The binder covered an exposed strand of the nucleoid-associated protein SAV_4556, the turn and loop after it, and one face of a neighboring helix. The complexes were modeled, and every binding outcome is a prediction drawn from them.

Target: MIPGGGQPNMQQLLQQAQKMQQDLANAQEELARTEVEGQAGGGLVKATVTGSGELRALVIDPKAVDPEDTETLADLVVAAVQAANENAQALQQQKLGPLAQGLGGGGIPGLPF

Starting binder: SDLEELLRALKDDGGLSVVIGIVLANVAQKPEGETITVEVAGVEFEVDSSNLEDVAKRIWEKIAEEIAKKKKSS

Predicted structure:
Amino acid sequence: MIPGGGQPNMQQLLQQAQKMQQDLANAQEELARTEVEGQAGGGLVKATVTGSGELRALVIDPKAVDPEDTETLADLVVAAVQAANENAQALQQQKLGPLAQGLGGGGIPGLPF
Amino acid sequence: SDLEELLRALKDDGGLSVVIGIVLANVAQKPEGETITVEVAGVEFEVDSSNLEDVAKRIWEKIAEEIAKKKKSS
């Protein structure tokens, strides 16, 4: 058990917290190097972000460029980036959800925070 | 200057300035050595903090070319 201590539960909690912090850091590093894609306009604009939400690539098809309607190009870019971010959030829940179950006892992935 | 006149013309078209602004804002936040790849009409540009001004100008000119081509052909 814990030597010299009158508080074995406190030392156990500290060890669990340290392991959880390490597991979270590892999951966040994996997210930062994982890429997901979003599309808009049937693929006319494609955005790639990391699992942490950092933009890595943007591909614009010439069909997305309409000189009489440049607002549509902007809408497609925003929508593609939003779709990529939604996929990144889903990936975050997949990677972090099991870890969050151990942090506060919610039993619901991602919600003890 | 020519860049200022281009920006003024594209500002009147509104949507294009949003696209360029998104690219520039994301590159400005990146650490040195990390890049964003932008492909417009099959032409690929790799943007980082060391070439930001030069490459952003080239991306802007490529999009403006695509707009000008479509105004003539439509």
């Amino acid at each position: 058990m814990i030597p010299g201590g009158g508080q074995p539960n406190m030392q156990q909690l500290l060890q669990q917290a340290q392991k959880m912090q390490q597991d979270l850091a590892n999951a966040q590093e994996e997210l930062a190097r994982t890429e997901v894609e979003g599309q808009a306009g049937g693929g006319l604009v494609k955005a790639t972000v990391t699992g942490s939400g950092e933009l890595r690539a943007l591909v614009i098809d010439p069909k997305a460029v309409d000189p009489e309607d440049t607002e549509t190009l902007a809408d497609l870019v925003v929508a593609a980036v939003q779709a990529a971010n939604e996929n990144a959030q889903a990936l975050q829940q997949q990677k972090l959800g099991p870890l969050a179950q151990g942090l506060g006892g919610g039993g619901i992935p991602g919600l003890p925070f | 200057s020519d860049l200022e006149e281009l920006l003024r013309a594209l500002k009147d078209d509104g949507g294009l300035s949003v696209v360029i602004g998104i690219v520039l804002a994301n590159v400005a936040q990146k650490p040195e050595g990390e890049t964003i790849t932008v492909e417009v009409a099959g032409v690929e540009f790799e943007v980082d903090s060391s070439n930001l001004e030069d490459v952003a100008k080239r991306i802007w000119e490529k999009i403006a070319e695509e707009i000008a081509k479509k105004k003539k052909s439509s």

The binder's strand paired with target R56, L58 and I60 through backbone hydrogen bonds. Its second helix lay against target L55, L73, A74 and V77, and its third against target V65 and P67. Each variant was made from the best design so far, called the working design.

## Variant 1: position 15

The first mutation was G to P at position 15, where glycine in the second helix grazed target T70, E71 and A74. Relative to the starting binder, the predicted interaction was stronger, and proline was kept. It packed against target T70 and E71, and its ring may also have stiffened the start of the helix.

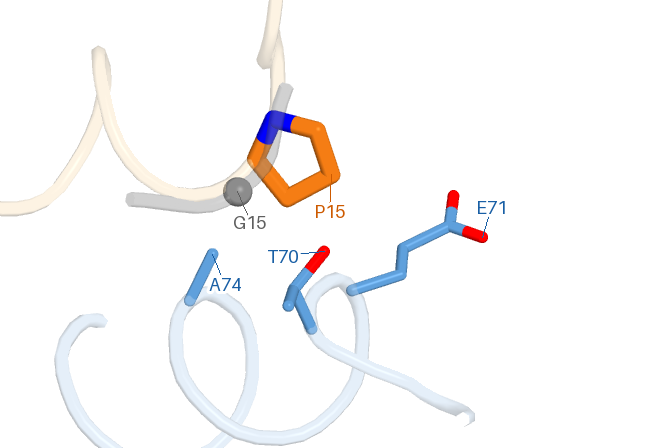
G to P at position 15, old residue gray and new orange, with target T70, E71 and A74 in blue. The close-ups each come from a single predicted structure, whose polar contacts are dashed; the text follows the consensus of the predictions, so the two can differ.

## Variant 2: position 16

L to E at position 16 replaced a leucine that brushed target T70 and L73. This variant's computed binding exceeded the working design's, so it was carried forward. Glutamate made no lasting contact, but binder K11 gained a salt bridge to target D75 and packing with target A74 and V78, suggesting an indirect benefit.

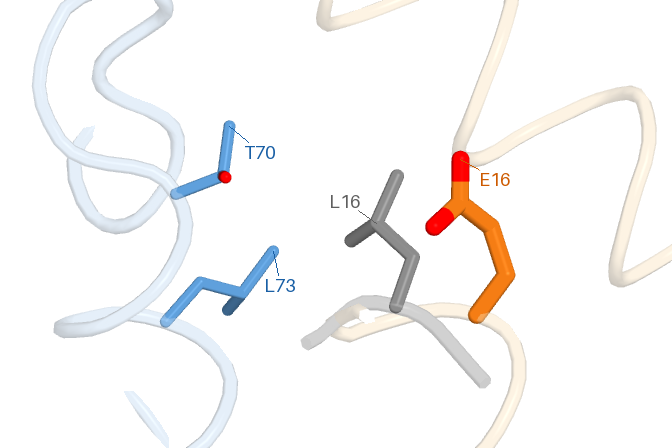
L to E at position 16, with target T70 and L73.

## Variant 3: position 66

E to Y at position 66 changed a third-helix residue resting on target V65. The prediction was a worse binder, and glutamate stayed. Tyrosine reached target P62 as well, but binder V19 lost target L58, perhaps because the bulky ring shifted the fit.

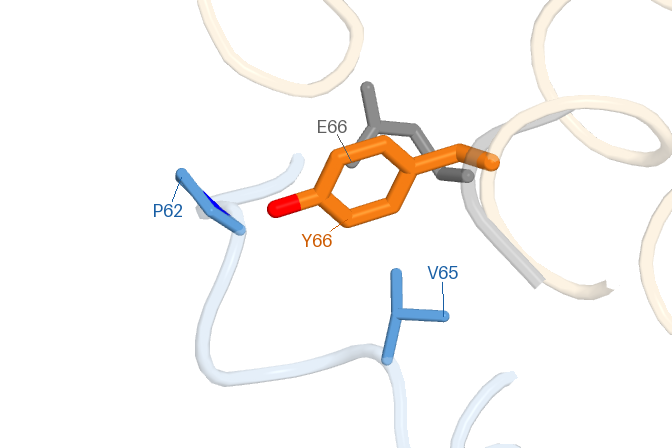
E to Y at position 66, with target P62 and V65.

## Variant 4: positions 36, 39 and 74

This variant combined I to L at position 36, E to I at 39 and S to Q at 74. The old residues touched target L55, V59 and, faintly, P67, respectively. With these mutations, binding was expected to be better, and all were kept. Binder L36 spread across target L55, R56 and A57, I39 preserved the strand pairing, and Q74 had no steady partner. Improved strand packing may have helped, though no mutation was isolated.

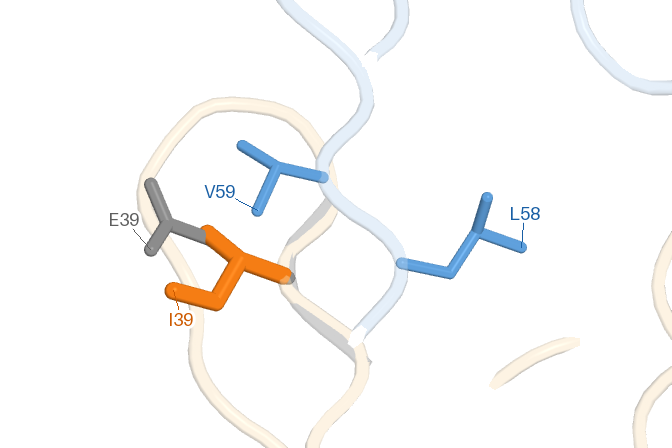
E to I at position 39, with target L58 and V59.

## Variant 5: positions 3, 18 and 41

L to I at position 3 came with V to A at 18 and A to T at 41. Binder L3 had no steady contact, V18 touched target A74 and V77, and A41 met target I60 and P62. The modeled interaction became far weaker, and the set was dropped. Binder T41 kept alanine's contacts, but positions 18 and 19 both lost target V77, a possible cause.

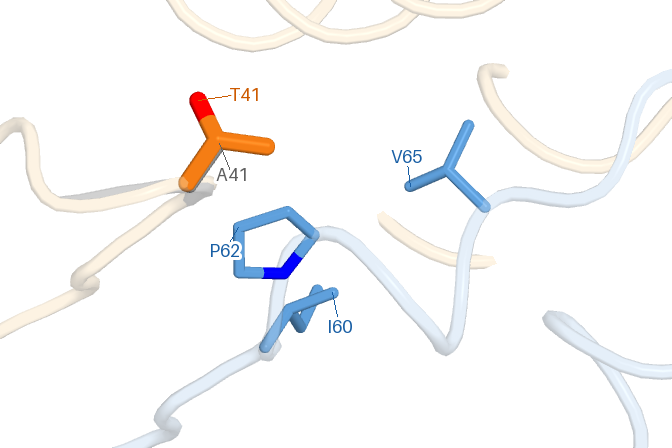
A to T at position 41, with target I60, P62 and V65.

## Variant 6: position 70

K to L at position 70 replaced a lysine that hydrogen-bonded to the backbone of target P62 and V65. Predicted binding fell far below the working design's, so lysine stayed. Leucine retained packing with target V65 and P67, but its side chain cannot donate hydrogen bonds, which probably explained the loss.

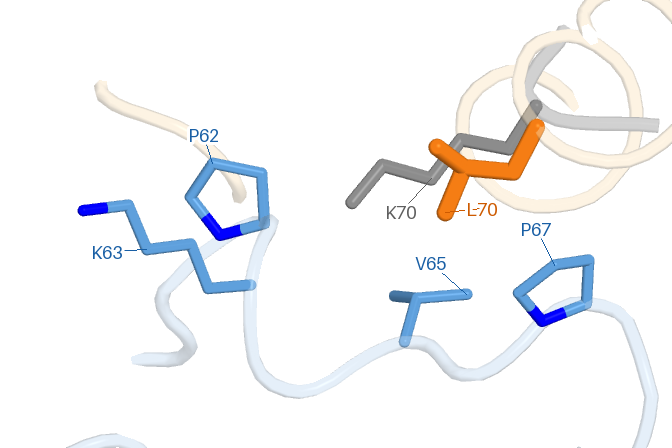
K to L at position 70, with target P62, K63, V65 and P67.

## Variant 7: positions 30, 39 and 70

K to L at positions 30 and 70 joined I to V at 39. Binder K30 bonded to target E54 and L55, K70 held the target loop, and I39 touched target V59. The set was predicted to bind much worse and was discarded. Valine kept the strand contacts, so the likelier cause was the loss of both lysines' polar bonds.

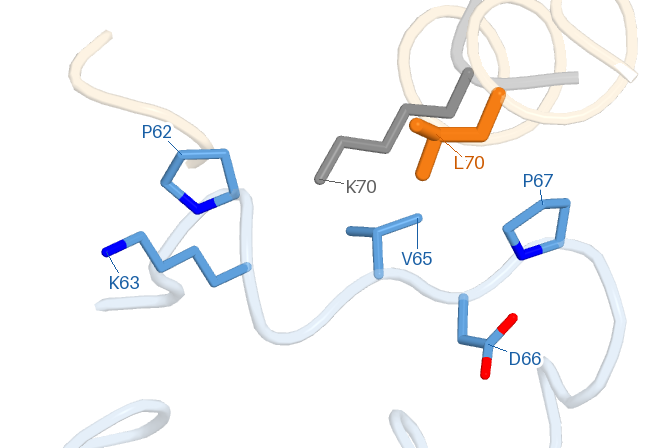
K to L at position 70, with target P62, V65 and P67.

## Variant 8: position 3

L to Y at position 3 altered a first-helix residue without steady target contact. Binding was expected to be comparable, and leucine remained. Tyrosine only skimmed target V81 and N85, apparently too lightly to matter.

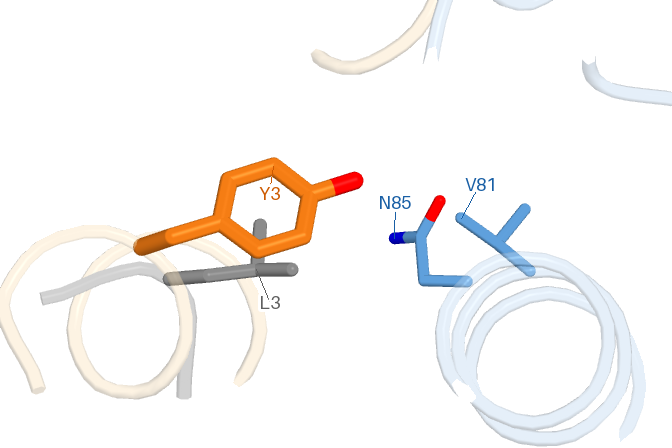
L to Y at position 3, with target V81 and N85.

## Variant 9: position 15

P to R at position 15 replaced the proline, by then seated on target T70, L73 and A74. Against the working design, the predicted interaction was far weaker, so proline stayed. Arginine held only target T70, and binder V19 lost target V77. A compact, rigid residue seemed to seat this helix better.

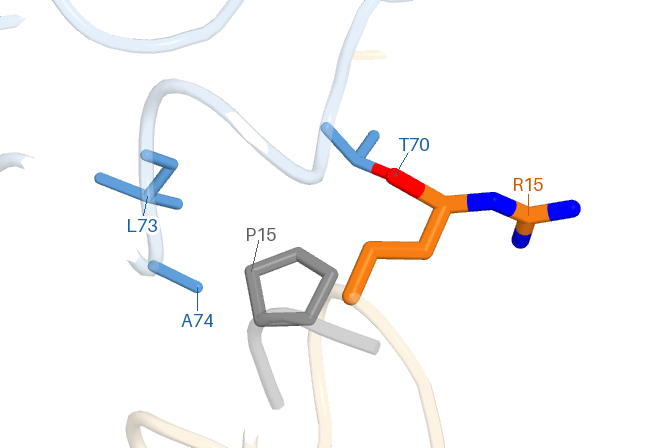
P to R at position 15, with target T70, L73 and A74.

## Variant 10: position 38

V to S at position 38 changed a strand residue in slight contact with target L58. Computed binding was far poorer, and valine was retained. The binder could not be placed reliably, so contacts offered no explanation. Valine favors strands and may have supported the binder's own fold.

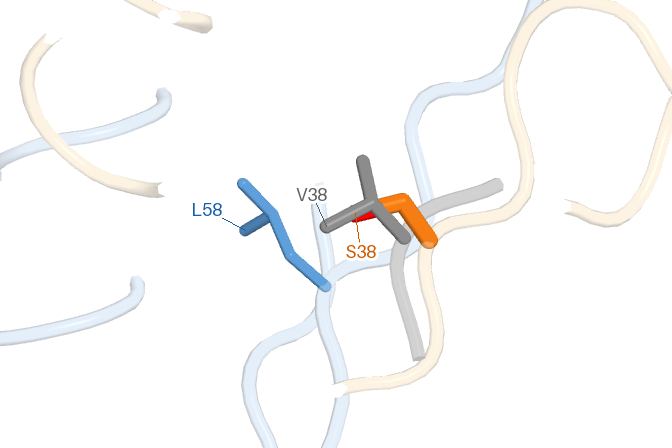
V to S at position 38, with target L58.

## Variant 11: positions 11, 36 and 70

The mutations were K to M at position 11, L to F at 36 and K to S at 70. The old residues engaged target D75, the target strand and the target loop, respectively. The prediction was a much worse binder, and none was kept. Its placement was uncertain, although neither methionine nor serine could be expected to reproduce lysine's charged bonds.

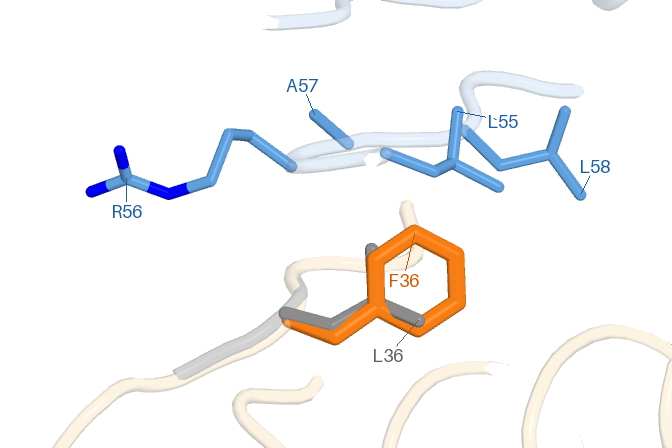
L to F at position 36, with target L55, R56, A57 and L58.

## Variant 12: positions 11, 37 and 67

K to R at position 11 accompanied T to R at 37 and I to V at 67. Binder K11 bridged to target D75, T37 paired with target R56 and L58, and I67 touched target V65, P67 and T70. Binding was expected to be poorer, and the set was dropped. Those contacts survived, but binder P15 lost target A74, and binder D12 approached target E71, possibly adding repulsion.

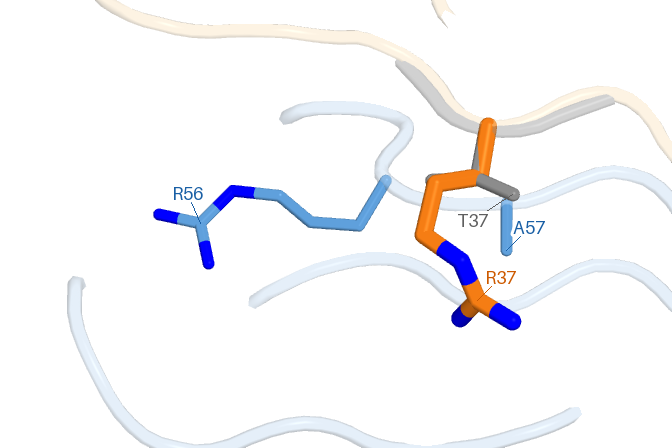
T to R at position 37, with target R56 and A57.

## Variant 13: positions 18, 70 and 71

V to K at position 18 joined K to L at 70 and K to R at 71. Valine had touched target A74 and V77, and both lysines target P67. The modeled interaction weakened greatly, and nothing was carried forward. Position 70 again lost its hydrogen bonds, probably cause enough, while binder K18 touched only target A74 and binder K11 lost its salt bridge.

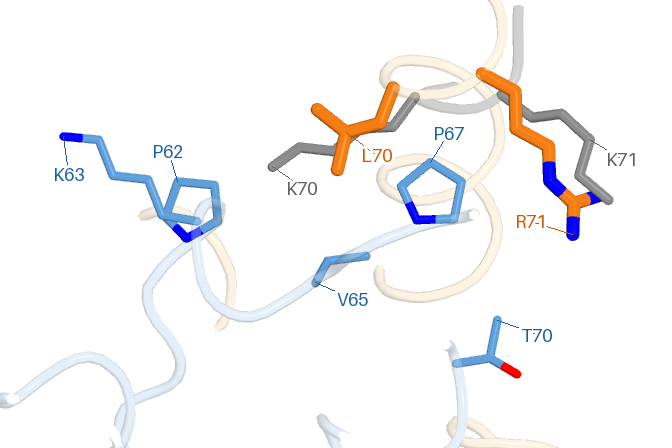
K to L at position 70 and K to R at 71, with target P62, V65 and P67.

## Variant 14: positions 39, 41 and 66

I to V at position 39, A to S at 41 and E to K at 66 changed residues lying on target V59, P62 and V65, respectively. Predicted binding was far weaker than that of the working design, which stood. Strand pairing persisted, but binder K66 and I67 loosened from target V65, suggesting a disturbed third helix.

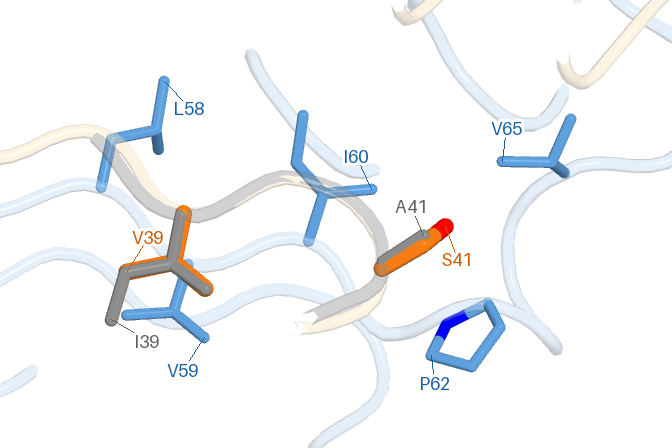
I to V at position 39 and A to S at 41, with target V59, I60, P62 and V65.

## Variant 15: position 39

I to V at position 39 alone shortened the side chain on target V59. The change was predicted to be neutral, and isoleucine stayed. Valine kept the packing and backbone bonds, so the losses in variants 7 and 14 probably came from the accompanying mutations.

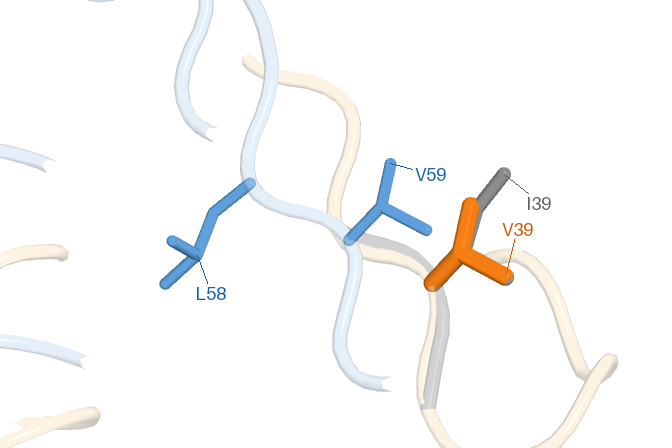
I to V at position 39, with target L58 and V59.

## Variant 16: positions 50, 52 and 71

S to D at position 50 and L to A at 52, neither in steady target contact, came with K to R at 71, which touched target P67. Binding was expected to be poorer, and the set was dropped. Arginine added a hydrogen bond to the backbone of target P67, but binder V19 lost target V77. The other two mutations may have unsettled the fold.

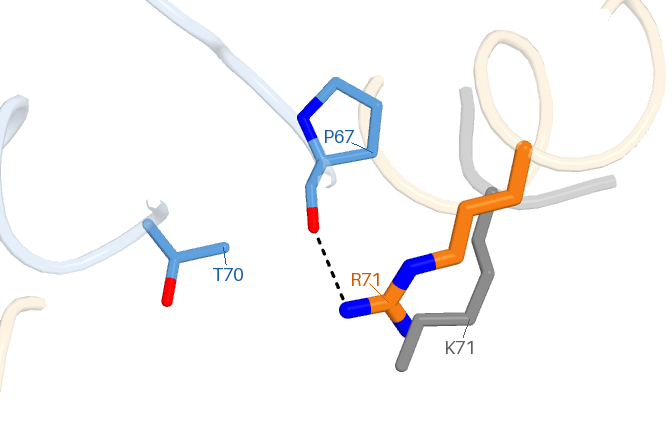
K to R at position 71, with target P67 and T70.

## Variant 17: positions 9, 18 and 71

A to E at position 9 joined V to R at 18 and K to R at 71. Alanine had no steady contact, valine touched target A74 and V77, and lysine target P67. Relative to the working design, the predicted interaction was stronger, and all three were kept. Binder R18 formed salt bridges with target E71 and D75, while binder K11 lost its own. Binder R71 bonded to the backbone of target P67, and E9 found no partner. Arginine's broad charged tip may have suited the acidic pair, which lysine had not bridged in variant 13, but no mutation was isolated.

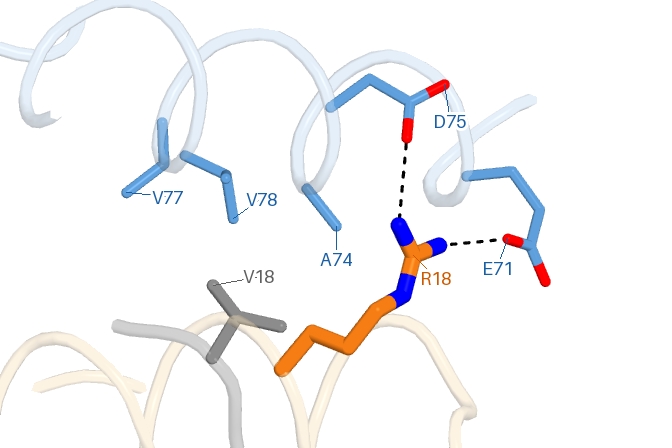
V to R at position 18, with target E71, A74 and D75.

## What the target favored

Variant 17 was the best design, predicted to bind far better than the start. It carried the mutations of variants 1, 2, 4 and 17.

Final binder: SDLEELLRELKDDGPESRVIGIVLANVAQKPEGETLTVIVAGVEFEVDSSNLEDVAKRIWEKIAEEIAKKRKSQ

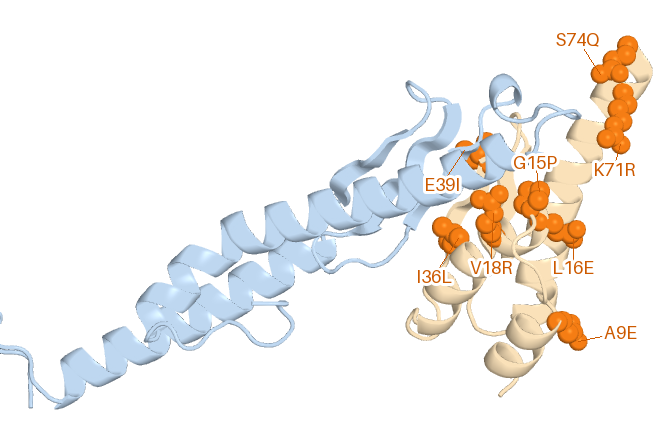
The final complex, target pale blue and binder pale orange, with side chains that differ from the start as orange spheres.

The predictions favored a binder strand paired through positions 37, 39 and 41, with leucine at 36, valine at 38, and isoleucine or valine at 39. Against the target helix, they favored proline at binder position 15, hydrophobic residues at 19 and 22 and, within a combined change, arginine at 18 facing target E71 and D75. Along the target loop, they favored isoleucine at binder position 67 and especially the hydrogen-bonding lysine at 70. They argued against leucine at 70, serine at 38, arginine at 15, tyrosine at 66, and changes that drew binder V19 away from target V77.